# An antibody Fv against a Bacillus oxidoreductase

The target is a Bacillus oxidoreductase of the short-chain dehydrogenase/reductase family.

Target sequence: MNKLKGKIALVTGASRGIGRSIALHLAQAGALVVVHYSKRKEEAESVVDQIKQDGGSAFAISADLSTFNGINKLYAMMVNLFKNI

Starting Fv, numbered sequentially along each chain: VH: EVQLQESGPSLVKPSQTLSLTCSVTGDSVTNIESSWIRKFPGNKLEYMGYIKSSGEIYYHPSLKSRISITRDTSKNQYYLQLNSVTTEDTATYYCASEIRGVWGAGTTVTVSS VL: DIVLTQSPATLSVTPGDSVSLSCRASQSVSYNLHWYQQKSHESPRLLIKYADDLVSGIPSRFSGSGSGTDFTLSINSVETEDFGMYFCQQTLSDTETFGGGTKLEIK

The predicted pose of the binder on its target:
């Protein structure tokens, strides 16, 4: 259950549906999960809260991936995370 | 949840080496990263350096000649050494996991004769 | 080094006022700009990450905006617990830097 300890996982569209399920399972495996969403902030924060309640680590990030600025924001976040691994 | 706590002397004499410990609970130092940050009198924050989960280290160029950051995986601790201190090194020293947004409570170190 | 210039240095307000704090970077930091609050005798508390993402558990009266070189932290209807120091931090470069801070104090 800790096969992903020390790993960081980005799950796009993770506020509901398949993305939500993937985020929960990756966190159960020990990953720090980045819960990406575009518009569903409350649903994304619910996923983060569930992960924390289960003893995992997560945070949410908003980005509109249909726009260049949203893609750039997500890229900037990923570059920052990778320099700390 | 990851928690960090700094410890070390509160008083160090000029020209000596400042040595601080950051004790970690909630995860292994092999799985997380940590930074050392200090706050001077007058509320200026200075980033000092970091150690990655891989063990790779970065030092701020202004401190590179006298700083050392290390870890002990068996004790689950990070260490800061700052050589040749002066009164200008008087500050509150923090260890933090910036990715996780977790900071220690800080330890105040005074450099004085 | 990337210099972060915060203004104003001190902001005196009455609870209930709305305020904006500025952070300007000497070169683009993209979205890698973060906001902290620090009260006396406490460690810094992360409020906003990546310019505009409110950290879970931080009151919704806090918000962030901007990208590149110009960033703003806004507090809508300041509460008495909000008085203290506010810092911006950039993490684009390996040599991370902080702004000089804005002191939010009661008028």
């Amino acid at each position: 259950m800790n096969k992903l300890k020390g790993k960081i996982a980005l799950v796009t569209g993770a506020s509901r549906g398949i993305g939500r399920s993937i985020a929960l399972h990756l966190a159960q495996a020990g990953a720090l999960v980045v819960v990406h969403y575009s518009k569903r902030k409350e649903e994304a924060e619910s996923v983060v809260d569930q992960i924390k309640q289960d003893g995992g680590s997560a945070f949410a990030i908003s980005a509109d991936l249909s726009t260049f600025n949203g893609i750039n924001k997500l890229y900037a976040m990923m570059v920052n995370l990778f320099k700390n691994i | 949840e990851v928690q960090l706590q700094e410890s070390g002397p509160s008083l160090v004499k000029p020209s000596q080496t400042l040595s601080l410990t950051c004790s970690v609970t909630g995860d292994s130092v092999t799985n997380i990263e940590s930074s050392w940050i200090r706050k001077f009198p007058g509320n200026k924050l200075e980033y000092m350096g970091y150690i990655k989960s891989s063990g790779e280290i970065y030092y701020h160029p202004s401190l590179k000649s006298r700083i050392s950051i290390t870890r002990d995986t068996s004790k689950n601790q990070y260490y800061l050494q700052l050589n040749s201190v002066t009164t200008e090194d008087t500050a509150t020293y923090y260890c933090a996991s910036e990715i996780r947004g977790v900071w220690g409570a800080g330890t105040t170190v005074t450099v004085s004769s | 080094d990337i210099v972060l210039t915060q203004s104003p240095a001190t902001l005196s307000v009455t609870p209930g006022d709305s305020v904006s704090l500025s952070c300007r970077a000497s070169q683009s930091v993209s979205y890698n700009l973060h906001w902290y609050q620090q009260k006396s005798h406490e460690s810094p508390r992360l409020l906003i990450k990546y310019a505009d993402d409110l950290v879970s558990g931080i009151p919704s009266r806090f918000s962030g905006s901007g990208s590149g070189t110009d960033f703003t932290l806004s507090i809508n209807s300041v509460e008495t617990e909000d008085f203290g120091m506010y810092f911006c931090q950039q993490t684009l470069s390996d040599t991370e830097t902080f702004g000089g801070g804005t002191k939010l104090e009661i008028k």

All structures and binding changes here are computational predictions, not observations.

## The VL contacts around target Lys73

Trial 1 puts methionine in place of VH Ile99, aspartate in place of VL Asn32, and asparagine in place of both VL Asp53 and VL Glu96. The originals contact, respectively, target Leu81 and Asn84; Ala76; Ile61, Ser62 and Lys73; and Lys83. (Residues without VH or VL are the target's.) The edits yield a far looser predicted binder, with no reliable pose. Neutralizing the acids that pair with Lys73 and Lys83 may contribute.

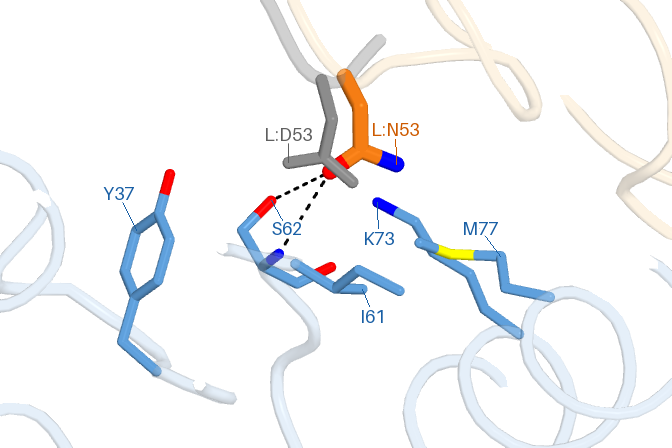
Asparagine in place of VL Asp53 near Ser62 and Lys73, with old side chains gray, new ones orange and target residues blue. These views use one predicted model apiece and draw its polar contacts as dashes; some don't hold up in repeat predictions, and the text doesn't count them.

Trial 2 has serine in place of VH Asn31, which touches Lys5, methionine in place of VH Ile99 and VL Asn32, and phenylalanine in place of VL Tyr50, which rests against Ile61 and Met77 and hydrogen-bonds to Asn80. Predicted affinity falls. The hydrogen bonds to Ala76 and Asn80 disappear, and nonpolar contact apparently cannot compensate.

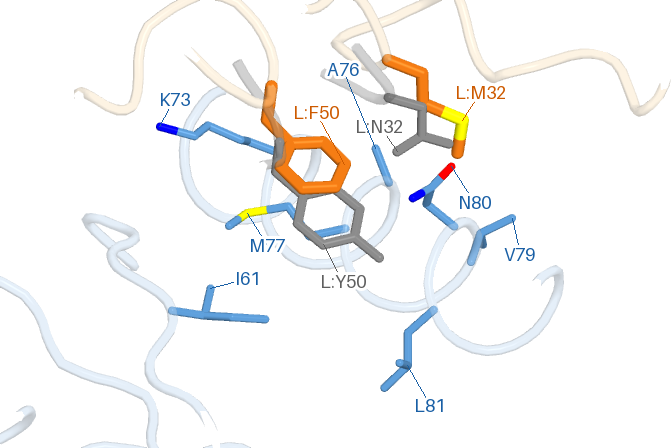
Phenylalanine in place of VL Tyr50 and methionine in place of VL Asn32, near Ala76 and Asn80.

Trial 3 brings aspartate in place of VH Asn31, serine in place of VL Asp53, and aspartate in place of VL Ser56, which grazes Asp49. Modelled binding is comparable to the best design so far, still the starting Fv. VL Ser53 hydrogen-bonds to Lys73, while VL Asp56 pairs with Lys41 but approaches the like-charged Glu45, so gains and losses may cancel.

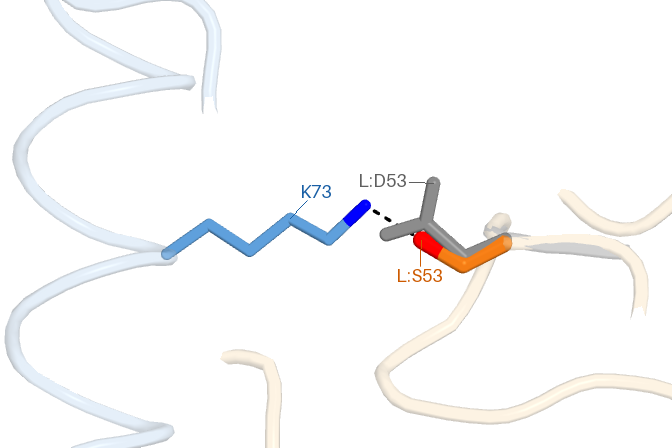
Serine in place of VL Asp53, beside Lys73.

Trial 4 sets alanine in place of VH Ser54, which brushes Ile85, leucine in place of VL Asp53, and glutamate in place of VL Ser56. This yields a looser predicted binder. The pose shifts and VL Glu56 pairs with Lys41, but leucine offers Ser62 and Lys73 no polar partner, a plausible cost.

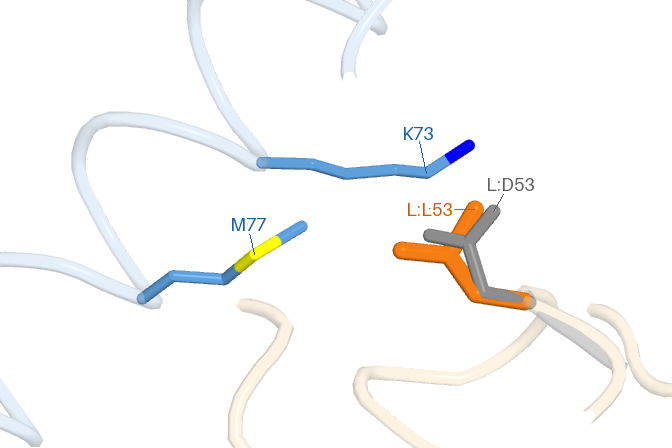
Leucine in place of VL Asp53, near Lys73 and Met77.

Trial 5 has asparagine in place of both VH Ser53, which skims Asn84, and VL Tyr31, which lies against Asn72 and Lys73, plus phenylalanine in place of VL Tyr50. Computed affinity drops sharply. No dependable pose emerges; losing one tyrosine's ring and the other's hydroxyl may be responsible.

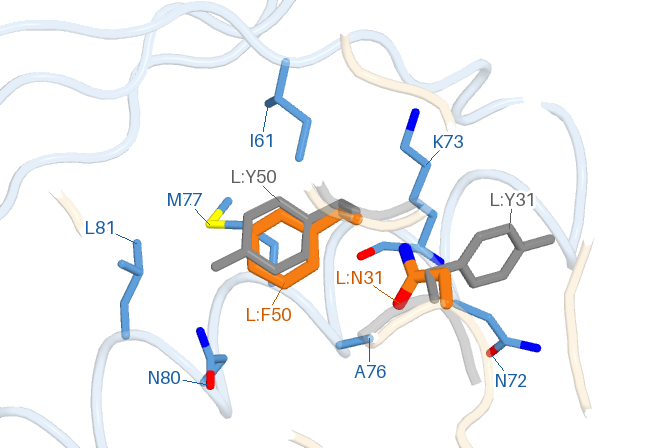
Phenylalanine in place of VL Tyr50 and asparagine in place of VL Tyr31, near Lys73 and Asn80.

## The rim and the helix end at target Lys83

Trial 6 puts leucine in place of VH Asn31 and VH Glu33, the latter grazing Asn84, and arginine in place of VL Asp94, which grazes Lys83. The variant is a weaker predicted hit. VH Leu33 meets Asn84, but the other new residues find no steady partner, and arginine may be unwelcome near Lys83.

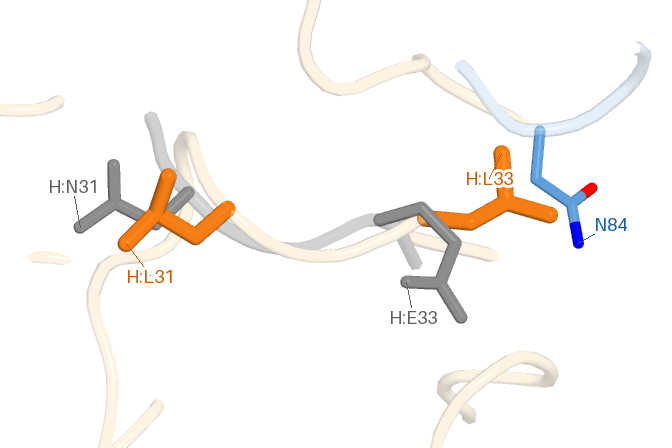
Leucine in place of VH Asn31 and VH Glu33, with Asn84.

Trial 7 uses aspartate in place of VH Asn31 and VL Glu96, tyrosine in place of VL Leu54 (near Lys41 and Glu45), and arginine in place of VL Leu92 (near Lys83). Predicted binding is equivalent to the best design so far. Tyrosine and arginine make no lasting contact, but despite a shifted pose VL Asp96 keeps the Lys83 salt bridge, suggesting that either acid serves.

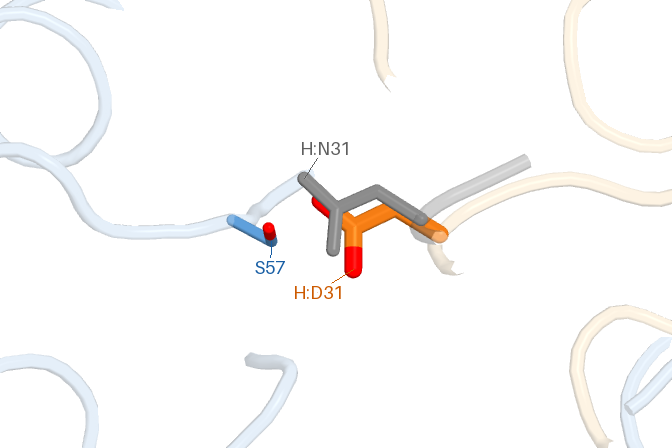
Aspartate in place of VH Asn31, beside Ser57.

Trial 8 combines aspartate in place of VH Ser53, leucine in place of VH Ile99, isoleucine in place of VL Leu54, and arginine in place of VL Ser56. The model predicts a loss in affinity. VH Leu99 meets Phe59 and Leu81, and VL Arg56 pairs with Glu45 and Asp49, but lost contacts with Lys5, Phe59 and Ala76 elsewhere may outweigh these.

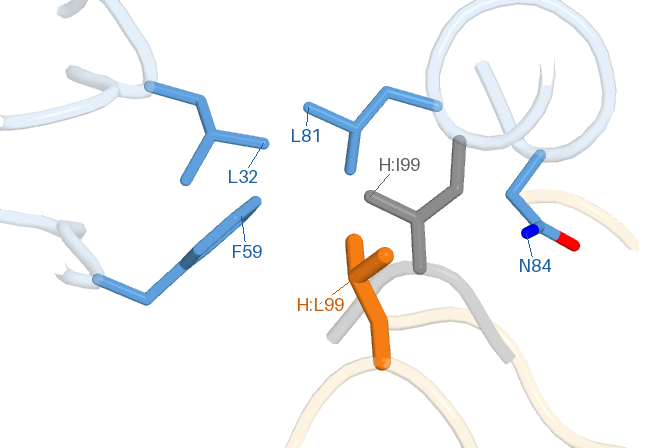
Leucine in place of VH Ile99, near Phe59 and Leu81.

Trial 9 introduces lysine in place of VH Glu33, aspartate in place of VL Tyr31, and tyrosine in place of VL Leu92. The result is a much weaker predicted hit, without a credible pose. As in trial 5, the ring against Asn72 and Lys73 is gone, though the charge reversal could also matter.

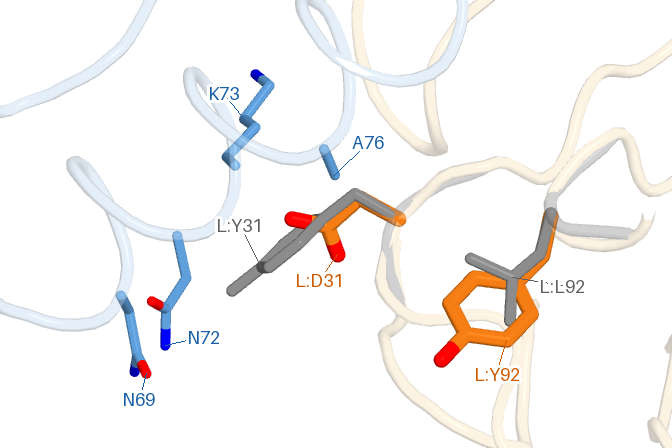
Aspartate in place of VL Tyr31 and tyrosine in place of VL Leu92, with Asn72 and Lys73.

Trial 10 has valine in place of VL Lys49, a framework residue against Phe59, alanine in place of VL Tyr50, and glutamine in place of VL Asp94. These yield a looser modelled binder. Both small side chains touch Met77 but miss Phe59 and Asn80, probably underfilling the site. The salt bridge from VL Glu96 to Lys83 also goes.

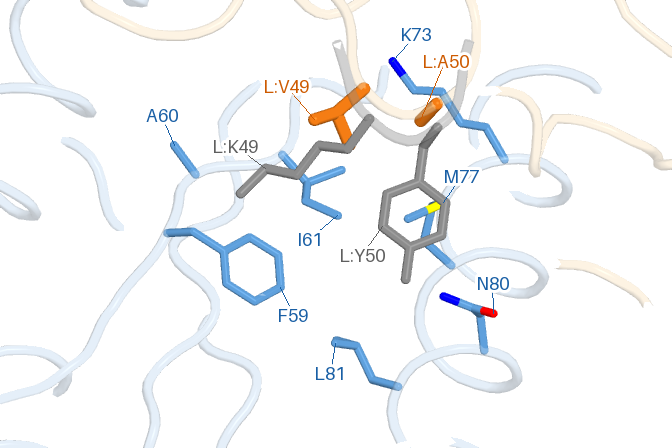
Alanine in place of VL Tyr50 and valine in place of VL Lys49, near Phe59 and Met77.

Trial 11 puts arginine in place of VH Asn31, aspartate in place of VH Ser54 and VL Thr91, and phenylalanine in place of VL Leu92. VL Thr91 hydrogen-bonds to Asn80 and Lys83. Expected affinity declines. VL Asp91 preserves those bonds, so the cost may lie in lost contacts with Lys5, Ala76 and the Lys83 backbone.

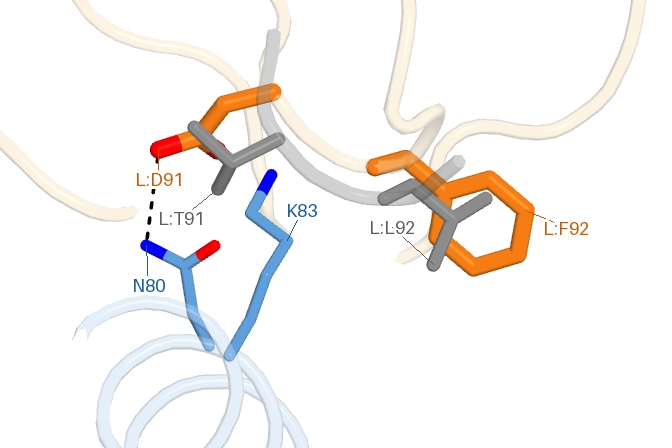
Aspartate in place of VL Thr91 and phenylalanine in place of VL Leu92, near Asn80 and Lys83.

## The target's strands and the neighboring helix

Trial 12 brings isoleucine in place of VH Tyr50, glutamine in place of VH Lys52, tyrosine in place of VL Lys49, and glutamate in place of VL Ser93. All the originals except VL Lys49 hydrogen-bond to Lys83. The variant is a stronger predicted hit and becomes the best design so far. Of those bonds, only the one at VH Gln52 survives, but VL Tyr49 lies against Phe59 and hydrogen-bonds to the Ala60 backbone. That dual grip may help, although no edit is isolated.

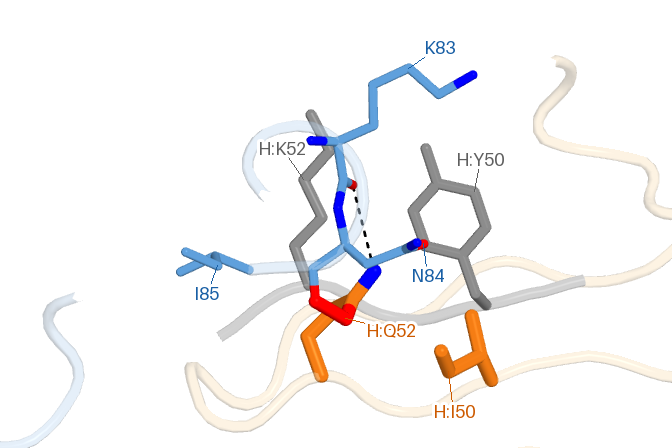
Glutamine in place of VH Lys52 and isoleucine in place of VH Tyr50, near Lys83 and Asn84.

Trial 13 adds leucine in place of VH Ile99, now against Phe59 and Leu81, glutamine in place of VL Leu54, and glutamate in place of VL Leu92. The latter two originals bond through their backbones to Lys41 and Lys83, respectively. The edits yield a tighter predicted binder and are carried forward. VH Leu99 reaches Leu32, VL Gln54 only grazes Lys41, and VL Glu92 keeps its backbone bond, perhaps aided by charge attraction. The same leucine accompanied a loss in trial 8, so context probably matters.

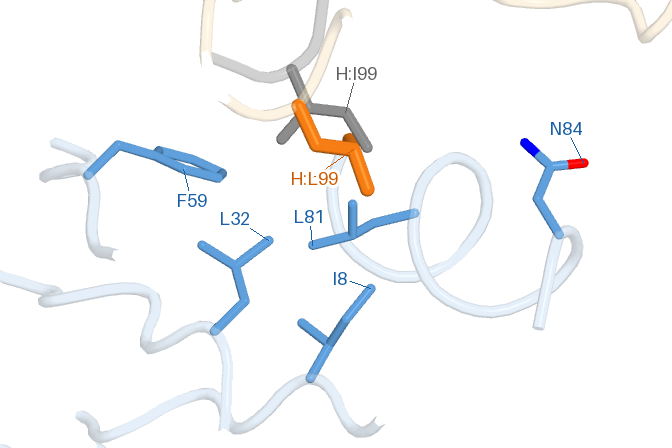
Leucine in place of VH Ile99, near Leu32, Phe59 and Leu81.

Trial 14 sets threonine in place of VH Ser53, now bonded to the Gly6 backbone, leucine in place of VL Asn32 and VL Tyr49, and valine in place of VL Tyr50. Predicted affinity falls steeply. Nonpolar contacts persist, but hydrogen bonds to Gly6, Ala76, Ala60 and Asn80 vanish, suggesting that packing alone is insufficient.

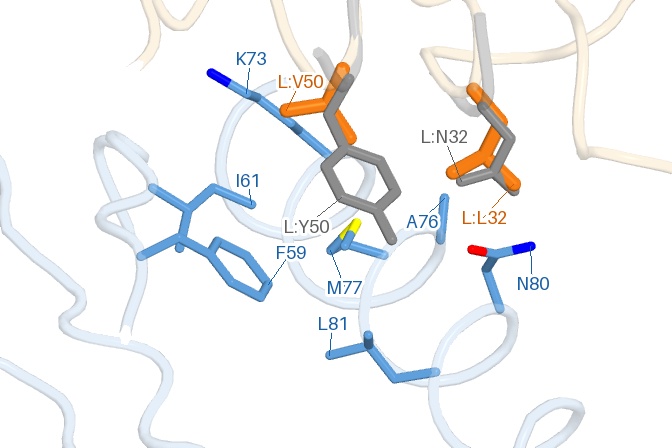
Valine in place of VL Tyr50 and leucine in place of VL Asn32, near Ala76, Met77 and Asn80.

Trial 15 has isoleucine in place of VH Leu99, phenylalanine in place of VL Ser30, which brushes Ala76, and arginine in place of VL Tyr50. This is a far weaker predicted hit, with no trustworthy pose. Arginine probably suits the nonpolar patch of Phe59, Ile61 and Met77 poorly.

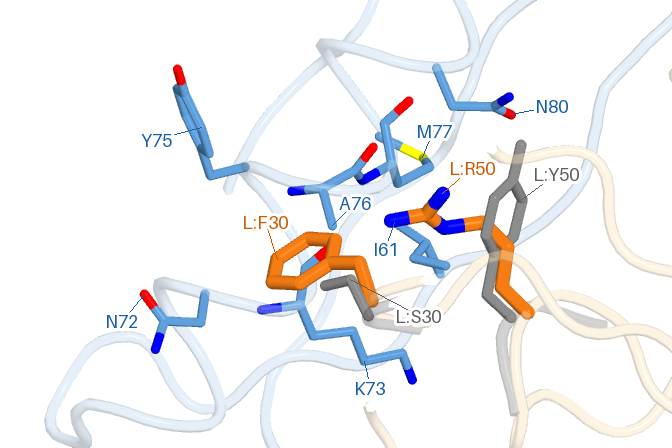
Arginine in place of VL Tyr50 and phenylalanine in place of VL Ser30, near Ile61, Ala76 and Met77.

## The polar contacts at target Asn84

Trial 16 puts asparagine in place of VH Gln52, now bonded to the Asn84 backbone, serine in place of VL Asn32, and tyrosine in place of VL Asp52, which pairs with Lys73. These yield a much looser predicted binder, lacking a reliable pose. The shorter polar side chains may miss their partners, and tyrosine cannot form the salt bridge.

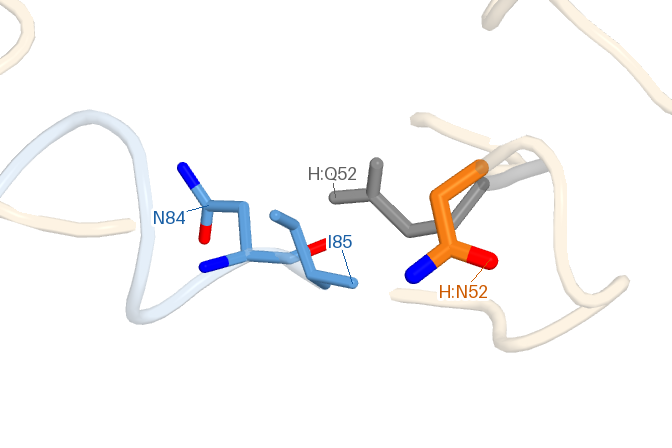
Asparagine in place of VH Gln52, near Asn84 and Ile85.

Trial 17 uses glutamate in place of VH Gln52 and VL Gln54, and leucine in place of VH Ser53. Computed affinity decreases. VL Glu54 pairs with Lys41 and VH Leu53 bonds backbone-to-backbone with Asn84, but neither new VH side chain can donate a hydrogen bond to the target's backbone, a likely cost.

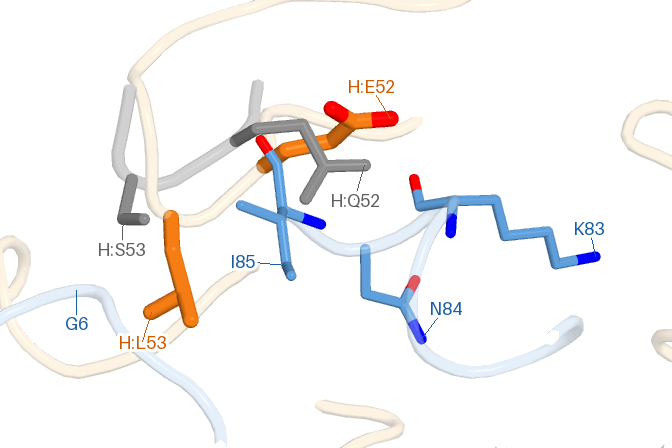
Glutamate in place of VH Gln52 and leucine in place of VH Ser53, near Gly6 and Asn84.

## What the target wants

The overall best carries the edits of trials 12 and 13. It is predicted to bind far better than the starting Fv, with moderate confidence in its interface.

Its sequence: VH: EVQLQESGPSLVKPSQTLSLTCSVTGDSVTNIESSWIRKFPGNKLEYMGIIQSSGEIYYHPSLKSRISITRDTSKNQYYLQLNSVTTEDTATYYCASELRGVWGAGTTVTVSS VL: DIVLTQSPATLSVTPGDSVSLSCRASQSVSYNLHWYQQKSHESPRLLIYYADDQVSGIPSRFSGSGSGTDFTLSINSVETEDFGMYFCQQTEEDTETFGGGTKLEIK

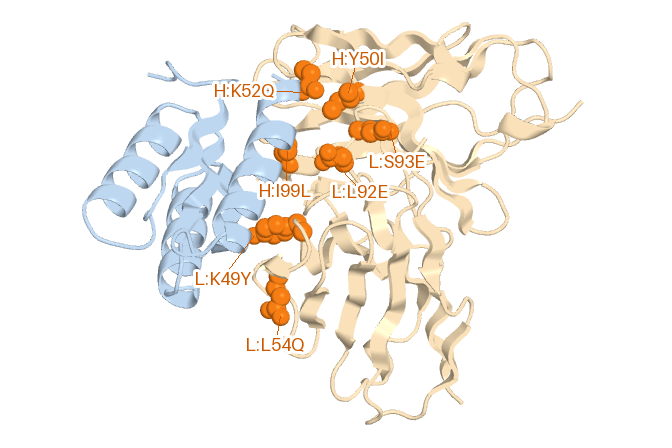
The final complex, with the target pale blue, the binder pale orange and changed side chains as orange spheres.

The predictions favor tyrosines at VL 49 and 50, covering Phe59, Ile61 and Met77 while hydrogen-bonding to Ala60 and Asn80, and another at VL 31 against Asn72 and Lys73. They favor acids at VL 52 and 53 for Lys73, and an acidic VL loop at positions 92–96 near Lys83. VL Asn32, VL Thr91, VH Gln52 and VH Ser53 supply hydrogen bonds, while VH Leu99 and VH Arg100 cover Leu32.

Since edits always come in groups, individual preferences remain inferences. The predictions argue against replacing those VL tyrosines, trading hydrogen-bonding side chains for nonpolar ones, or relying on peripheral salt bridges to Lys41, Glu45 and Asp49 to offset losses at the center.